Biochemist: The target is a protein-tyrosine-phosphatase from Bacteroidota.

Target sequence: MKKILFVCLGNICRSPLAEGIMLHYIQKNNLPLIVDSAAIAPYHIGEHPDKRTIKNALSHNIDIRHLIARQFQIRDFHEFDKIYVMDNSHYEHLKKLSPHQSLFEQKVDYLMNVLYPGQNIEIPDPYYGTEKDFEQVFQMIHSACTKLIELYDKEKIISLKK

Starting binder: MRKRLTEEDREKYKRFARKLRTRLRLAKLFYDFLKKYFGLDPDDPRMRRLIERFHEDEDFREKVVRLMREDPEALRAFIERYVQ

Folding the sequences together gives this model.
Amino acid sequence: MKKILFVCLGNICRSPLAEGIMLHYIQKNNLPLIVDSAAIAPYHIGEHPDKRTIKNALSHNIDIRHLIARQFQIRDFHEFDKIYVMDNSHYEHLKKLSPHQSLFEQKVDYLMNVLYPGQNIEIPDPYYGTEKDFEQVFQMIHSACTKLIELYDKEKIISLKK
Amino acid sequence: MRKRLTEEDREKYKRFARKLRTRLRLAKLFYDFLKKYFGLDPDDPRMRRLIERFHEDEDFREKVVRLMREDPEALRAFIERYVQ
């Protein structure tokens, strides 16, 4: 069963949204996937997602109110099959934390590289934005997550049954 | 057979994402300015209105960005009328 981790700065706006979107599709389609999310910084450990992110997700019938921010840990490099980051600062932070360069290169990638391989497109932090910016960030993450599921189906990691 | 997006689609999306990231990063700088020089809290209605205007009013945004870069004292004076 594939284990996928989503990582951002505080684990309140971007990574819990990615986790919630994936959980929605896992439950809807009974997919053999495990997902989680974590923060690289301690600012919001123990908190639920940002209220604006919760509101935006609920408008798409995705409930993330139960999620709680947690610290990224070095054992996550071993426990998860794939680790997706939102921007370059997250990528570089995990690169420094990783015990082995080959493990890092195998498991860590930008989430948007699922859609646009090799481009390292960043998902911006909507914290200082408007409701429209939260929606745009939702759309970016949702597109990457649905593409990831599509790729896993094509690679026979899961079955969506067509 | 895998679907591949065209080179043009990829470049257009990259430009969009870069513009969004840039505007949000500049909004953070403006937020930090408002907190430092005017003591505005995240919950203050004046902070919320100023951040909203920054995103929605292109002329306001361009002036704030220019002054923030070139003359922070002039930016402070410019913003003073909005925090009264």

Structural biologist: All the structures here are computed, and each effect on binding is a prediction drawn from them rather than a measurement.

Biochemist: The first variant is Y13→W, in the binder's first helix. What does it do?

Structural biologist: Y13 rests against the target's M112, Y116 and M140. The modelled interaction is essentially unchanged, so the starting design remains the template. Tryptophan meets the same residues, and its larger ring apparently adds little on this hydrophobic patch.

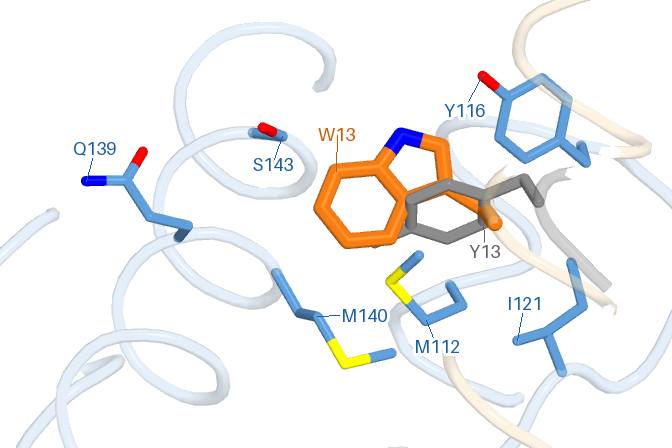
Y13→W near target M112, Y116 and M140, with the old side chain gray, the new one orange and target residues blue. These views use one predicted model apiece and draw its polar contacts as dashes; the text goes by what most predictions agree on, which may be fewer bonds.

Biochemist: What about H55→N, in the second helix?

Structural biologist: H55 hydrogen-bonds to the backbone of target Y128 and touches G129 and T130 in the same loop. The modelled interaction gets stronger, and this becomes the template. Asparagine keeps the hydrogen bond and the T130 contact but leaves G129. A compact polar group may fit this loop more comfortably than a ring.

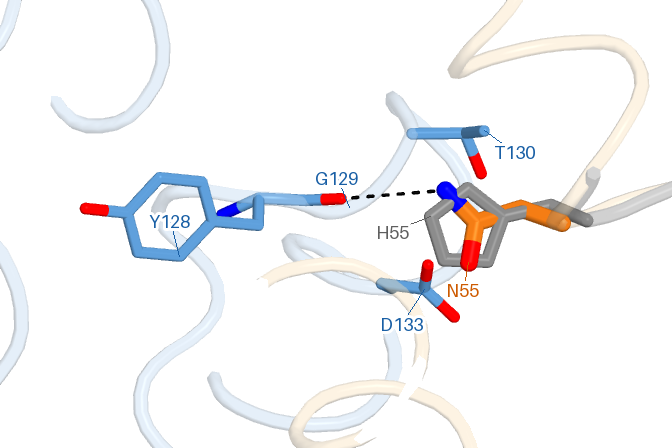
H55→N beside target Y128, G129 and T130.

Biochemist: And K28→R + N55→V?

Structural biologist: K28, in the first helix, lies against target Y128, while N55 bonds to that residue's backbone. The predicted interaction is far weaker, and no reliable binding arrangement emerges. Valine's side chain cannot hydrogen-bond, which could matter, but the arginine may also contribute.

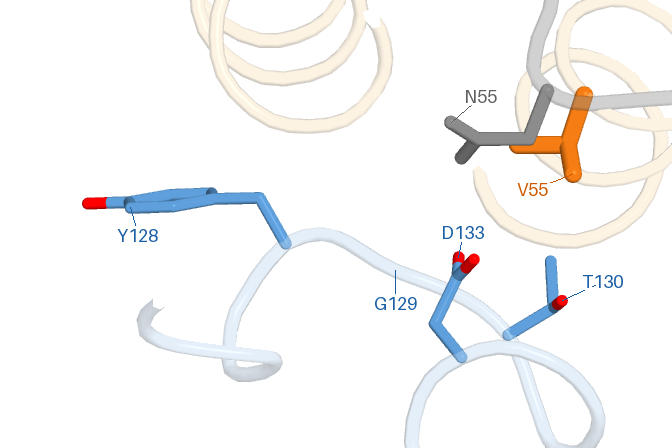
N55→V with target Y128, G129 and T130.

Biochemist: How does A27→V fare?

Structural biologist: A27, also in the first helix, touches target Y128. The modelled interaction weakens. Valine still meets Y128, but binder L24 loses target P124 while binder L20 gains D133. The branched side chain may nudge the helix out of position.

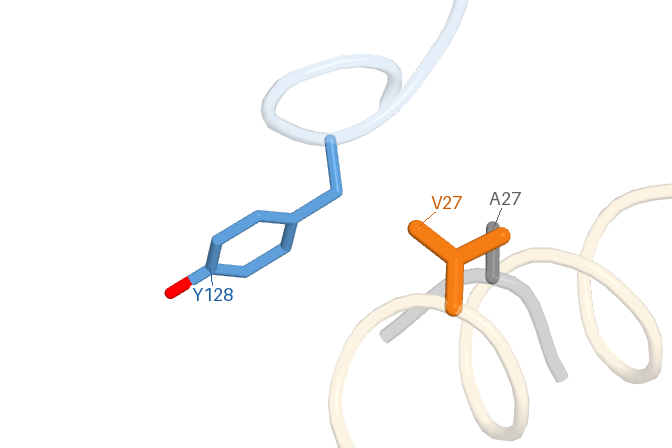
A27→V next to target Y128.

Biochemist: What happens with R10→G?

Structural biologist: R10, early in the first helix, leans on the target's Y116 and Q119. Here the modelled interaction strengthens, so the template now carries G10 and N55. Glycine makes little contact itself, but the binder's E11 gains a backbone hydrogen bond to Q119, its K14 switches to bonding Q119's backbone, and its Y13 reaches target I121. Removing the long side chain probably lets the helix settle against this loop.

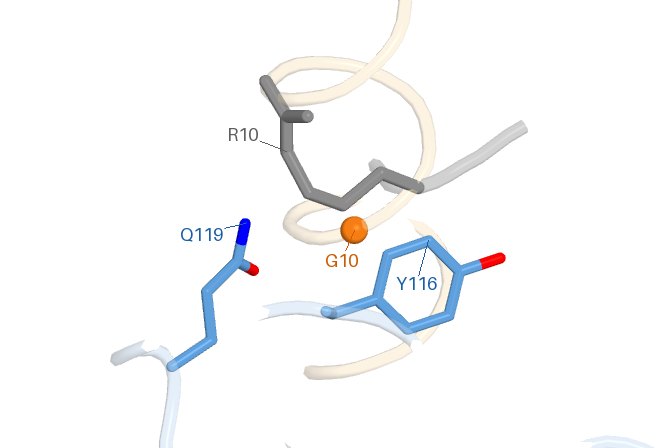
R10→G near target Y116 and Q119.

Biochemist: Next is N55→W.

Structural biologist: N55 has its hydrogen bond to target Y128 and its contact with T130. The computed interaction becomes much weaker. Tryptophan retains both, yet elsewhere the binder loses the E11 bond to Q119 and contacts with Q136 and P124, while gaining others with M140 and D133. Accommodating the large ring may disturb the wider interface.

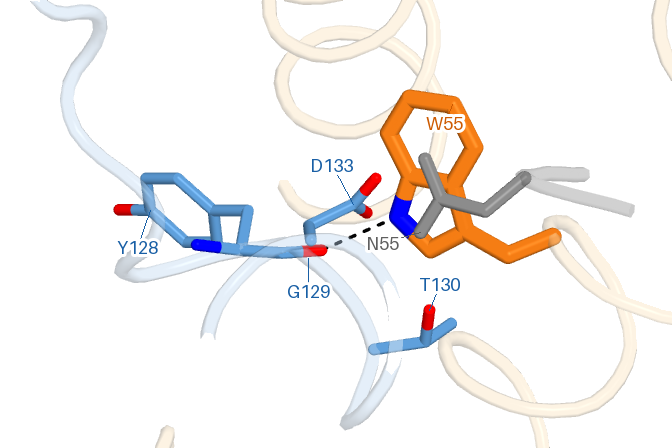
N55→W beside target Y128, G129 and T130.

Biochemist: What about Y13→L + R21→T?

Structural biologist: Y13 now touches target M112, Y116, I121 and M140. R21, further along the helix, lies against E122 and P124 and forms a salt bridge with E122. The pair gives a stronger modelled interaction, and both join the template. Leucine keeps Y116, I121 and M140, threonine only grazes P124, and binder D9 gains Y116, though L24 loses P124. Smaller side chains may seat the helix better, but neither substitution can take the credit alone. The salt bridge appears dispensable in this combination.

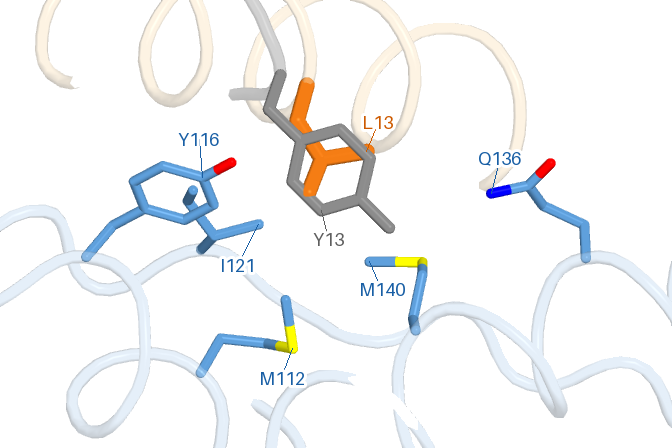
Y13→L among target M112, Y116, I121 and M140.

Biochemist: And L20→M + N55→F?

Structural biologist: L20 sits against target P124 and Q136, and N55 holds the Y128 backbone. The modelled interaction gets weaker. Methionine adds D133, and binder A17 and L24 gain contacts too. However, phenylalanine touches G129 and T130 without the hydrogen bond, and binder R23 loses its salt bridge to target D133. Those polar losses may outweigh the extra packing.

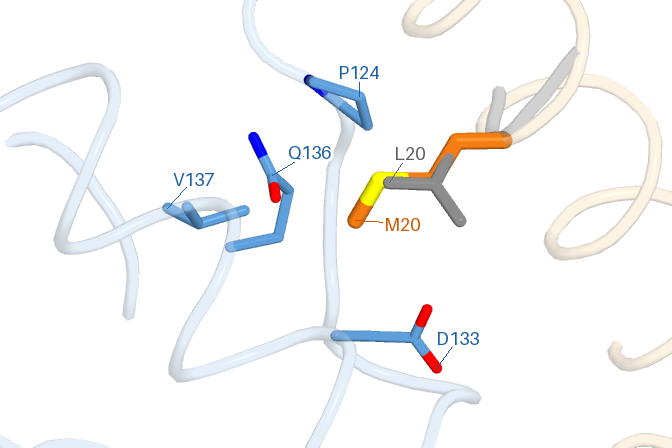
L20→M near target P124, D133 and Q136.

Biochemist: What does A27→R do?

Structural biologist: In this template, A27 only brushes target Y128. The predicted interaction weakens sharply, leaving no dependable placement for the binder. There are no new contacts to interpret, though the valine result suggests that space is short here.

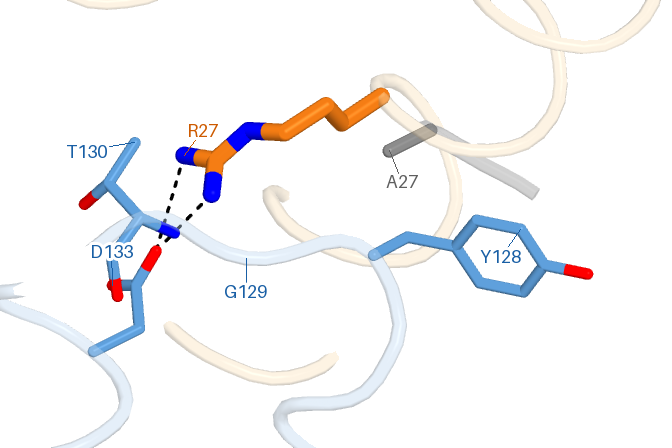
A27→R with target Y128, G129, T130 and D133.

Biochemist: How about L24→F + N55→Q?

Structural biologist: L24 lies loosely along the target's P124 to G129 loop and D133, while N55 meets Y128 and T130. The modelled interaction is much weaker. Phenylalanine makes fuller contact with the loop and D133, and glutamine preserves the hydrogen bond, although binder L20 loses Q136. The contacts don't readily explain so large a drop, and either bigger side chain could be responsible.

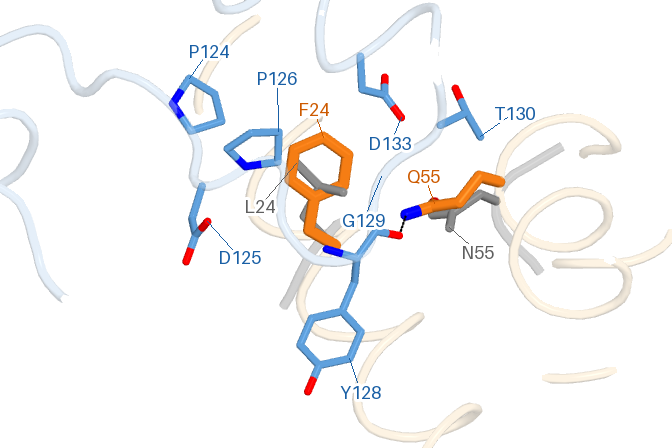
L24→F + N55→Q along the target's P124 to T130 loop and D133.

Biochemist: Then N55→F + E56→L?

Structural biologist: N55 bonds to the target's Y128 backbone, and its neighbour E56 just grazes T130. This variant has a far weaker modelled interaction. Phenylalanine again meets G129 and T130 without a hydrogen bond, and leucine finds no consistent partner. The missing bond is a plausible cause, but the two effects cannot be separated.

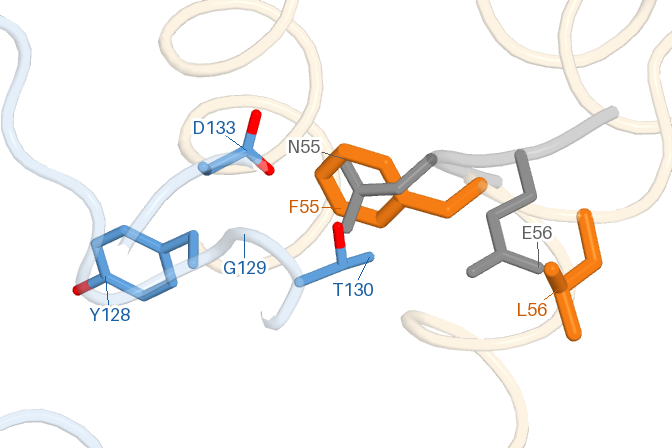
N55→F + E56→L near target Y128, G129 and T130.

Biochemist: What follows from R23→T?

Structural biologist: R23, in the first helix, forms the salt bridge with target D133. The modelled interaction gets much weaker. Threonine has no lasting contact with the target, and binder L20 loses Q136, although A17 gains P124. A short, neutral side chain cannot replace that charge pair, which probably anchors the middle of the helix.

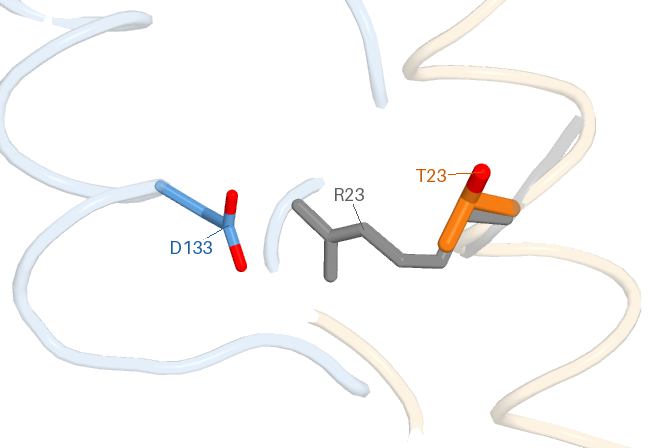
R23→T with target D133.

Biochemist: And A27→W?

Structural biologist: Alanine has just its light touch on target Y128. The computed interaction comes out far weaker. Tryptophan lies against Y128, and there are added contacts with target P124 and D133, but binder N55 loses its hydrogen bond. The ring seems to push the loop away from the second helix.

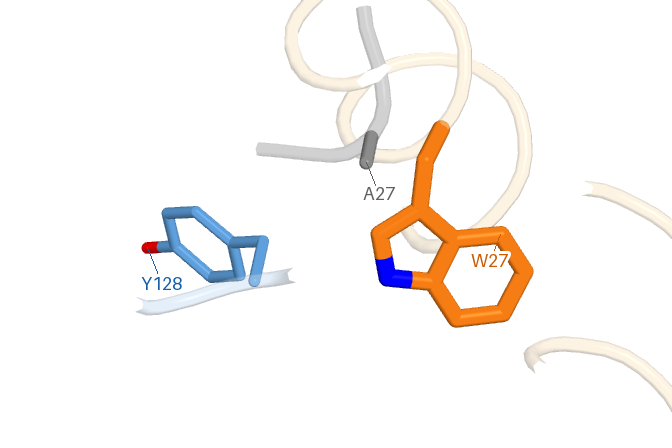
A27→W next to target Y128.

Biochemist: What about L13→M + L20→P?

Structural biologist: L13 contacts target Y116, I121 and M140, and L20 contacts P124 and Q136. The modelled interaction weakens greatly. The binder shifts, and neither new residue holds a steady contact. Its T6 and D9 leave Y116 and its E11 loses Q119, while R25 forms a salt bridge with target E122. Proline tends to disrupt helices, making it the likelier cause, though methionine's part is unknown.

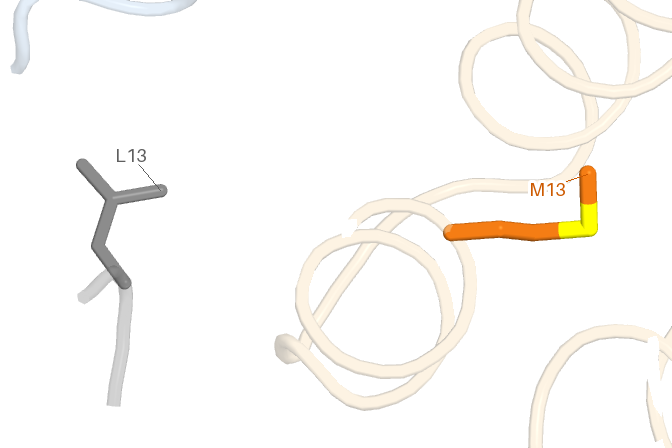
L13→M, with the earlier binder superimposed on the new pose and no target residue near enough to draw.

Biochemist: How does L13→W go?

Structural biologist: Leucine occupies the target's Y116, I121 and M140 patch. The modelled interaction is weaker. Tryptophan keeps Y116 and M140 but misses I121, and binder T6, E11 and L20 each lose a contact. It matched tyrosine earlier, so a large ring seems tolerable here, but leucine appears to suit the present template better.

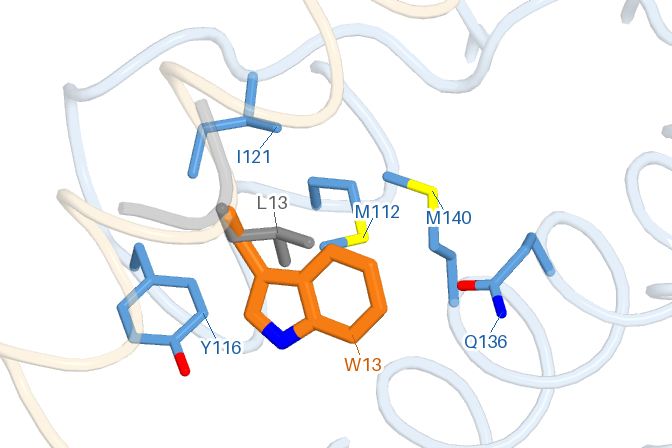
L13→W among target Y116, I121 and M140.

Biochemist: And D9→L + T21→F?

Structural biologist: D9 rests on target Y116, and T21 skims P124. Together the substitutions weaken the modelled interaction. Leucine hardly reaches Y116, whereas phenylalanine meets target D87, E122 and P124, and binder L24 gains P124 and D133. The loosened Y116 contact or a nonpolar ring beside acidic groups might be the cost.

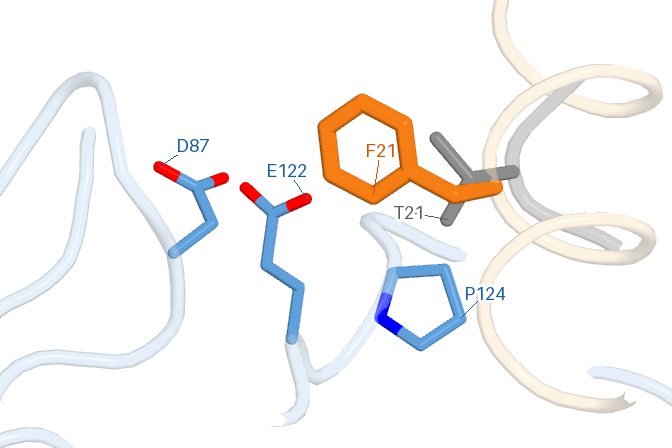
T21→F near target D87, E122 and P124.

Biochemist: What does N55→Y give?

Structural biologist: N55 provides the bond to the target's Y128 backbone and touches T130. The predicted interaction gets much weaker. Tyrosine meets G129 and T130 but makes no such bond, and binder L13 loses target I121. Since tryptophan kept the bond and also fared poorly, size probably matters as well as bonding.

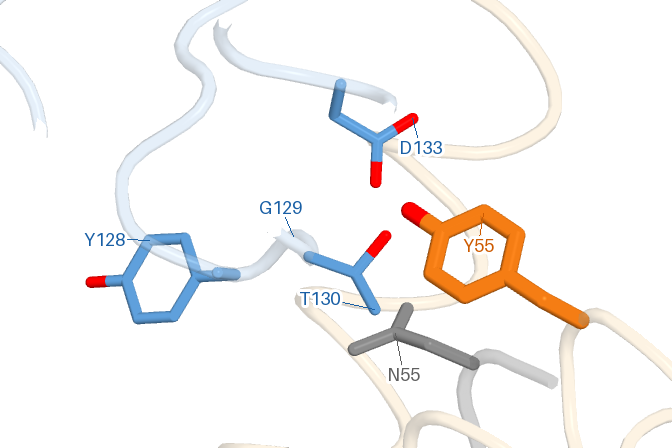
N55→Y beside target Y128, G129 and T130.

Biochemist: And A27→L?

Structural biologist: A27 makes only glancing contact with target Y128. The modelled interaction is far weaker. Leucine presses against Y128 and, as with tryptophan, binder N55 loses its hydrogen bond. Every larger residue tried here is predicted to weaken binding, which suggests that Y128 needs the space alanine leaves.

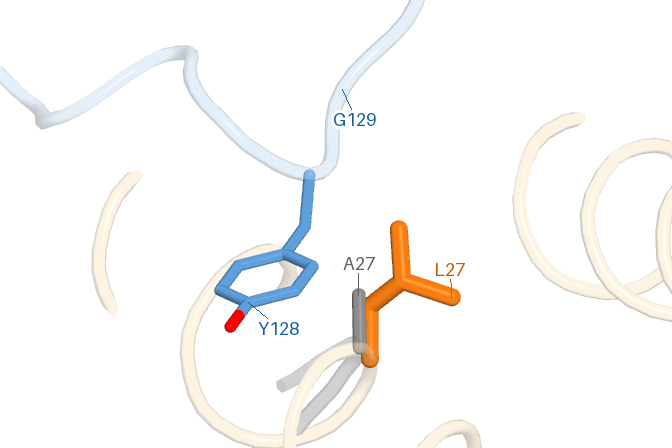
A27→L next to target Y128 and G129.

Biochemist: Which design comes out best overall?

Structural biologist: The template carrying R10→G + Y13→L + R21→T + H55→N. Its modelled interaction is much stronger than the starting design's, and its interface is predicted with confidence.

Final binder: MRKRLTEEDGEKLKRFARKLTTRLRLAKLFYDFLKKYFGLDPDDPRMRRLIERFNEDEDFREKVVRLMREDPEALRAFIERYVQ

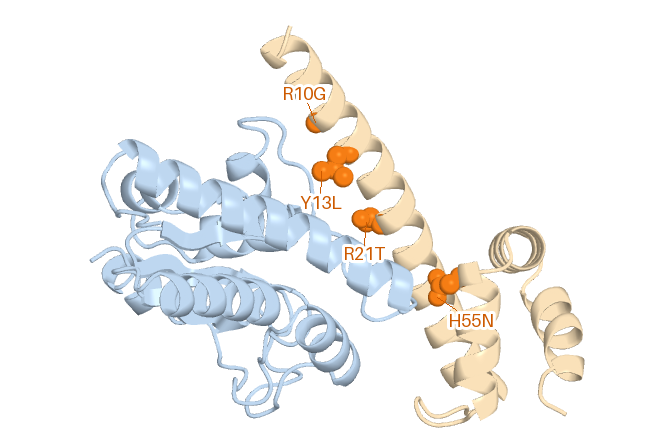
The final complex, with the target pale blue, the binder pale orange and side chains that differ from the start as orange spheres.

Biochemist: So what does this target want from a binder?

Structural biologist: The predictions favor a first helix lying closely along the target. Near its start, glycine at binder position 10 seems to let E11 and K14 hydrogen-bond to target Q119, while T6 and D9 rest on Y116. Position 13 suits a medium-sized hydrophobic residue, leucine, against Y116, I121 and M140. In the middle, binder F16 and L20 cover Q136, with L20 also on P124, and position 23 favors a long, positively charged arginine opposite D133. Threonine serves at 21, though it arrived together with L13.

At the far end, binder K28 and Y31 meet target Y128. Position 27 should stay as small as alanine, and position 55 favors a compact hydrogen-bonding side chain, asparagine, for the Y128 backbone. The predictions argue against bulk at 27, large aromatics at 55, losing the R23 salt bridge and, less certainly, proline within the first helix. Extra contacts often accompany weaker predicted binding here, so they count for little unless the helix and its polar anchors stay in place.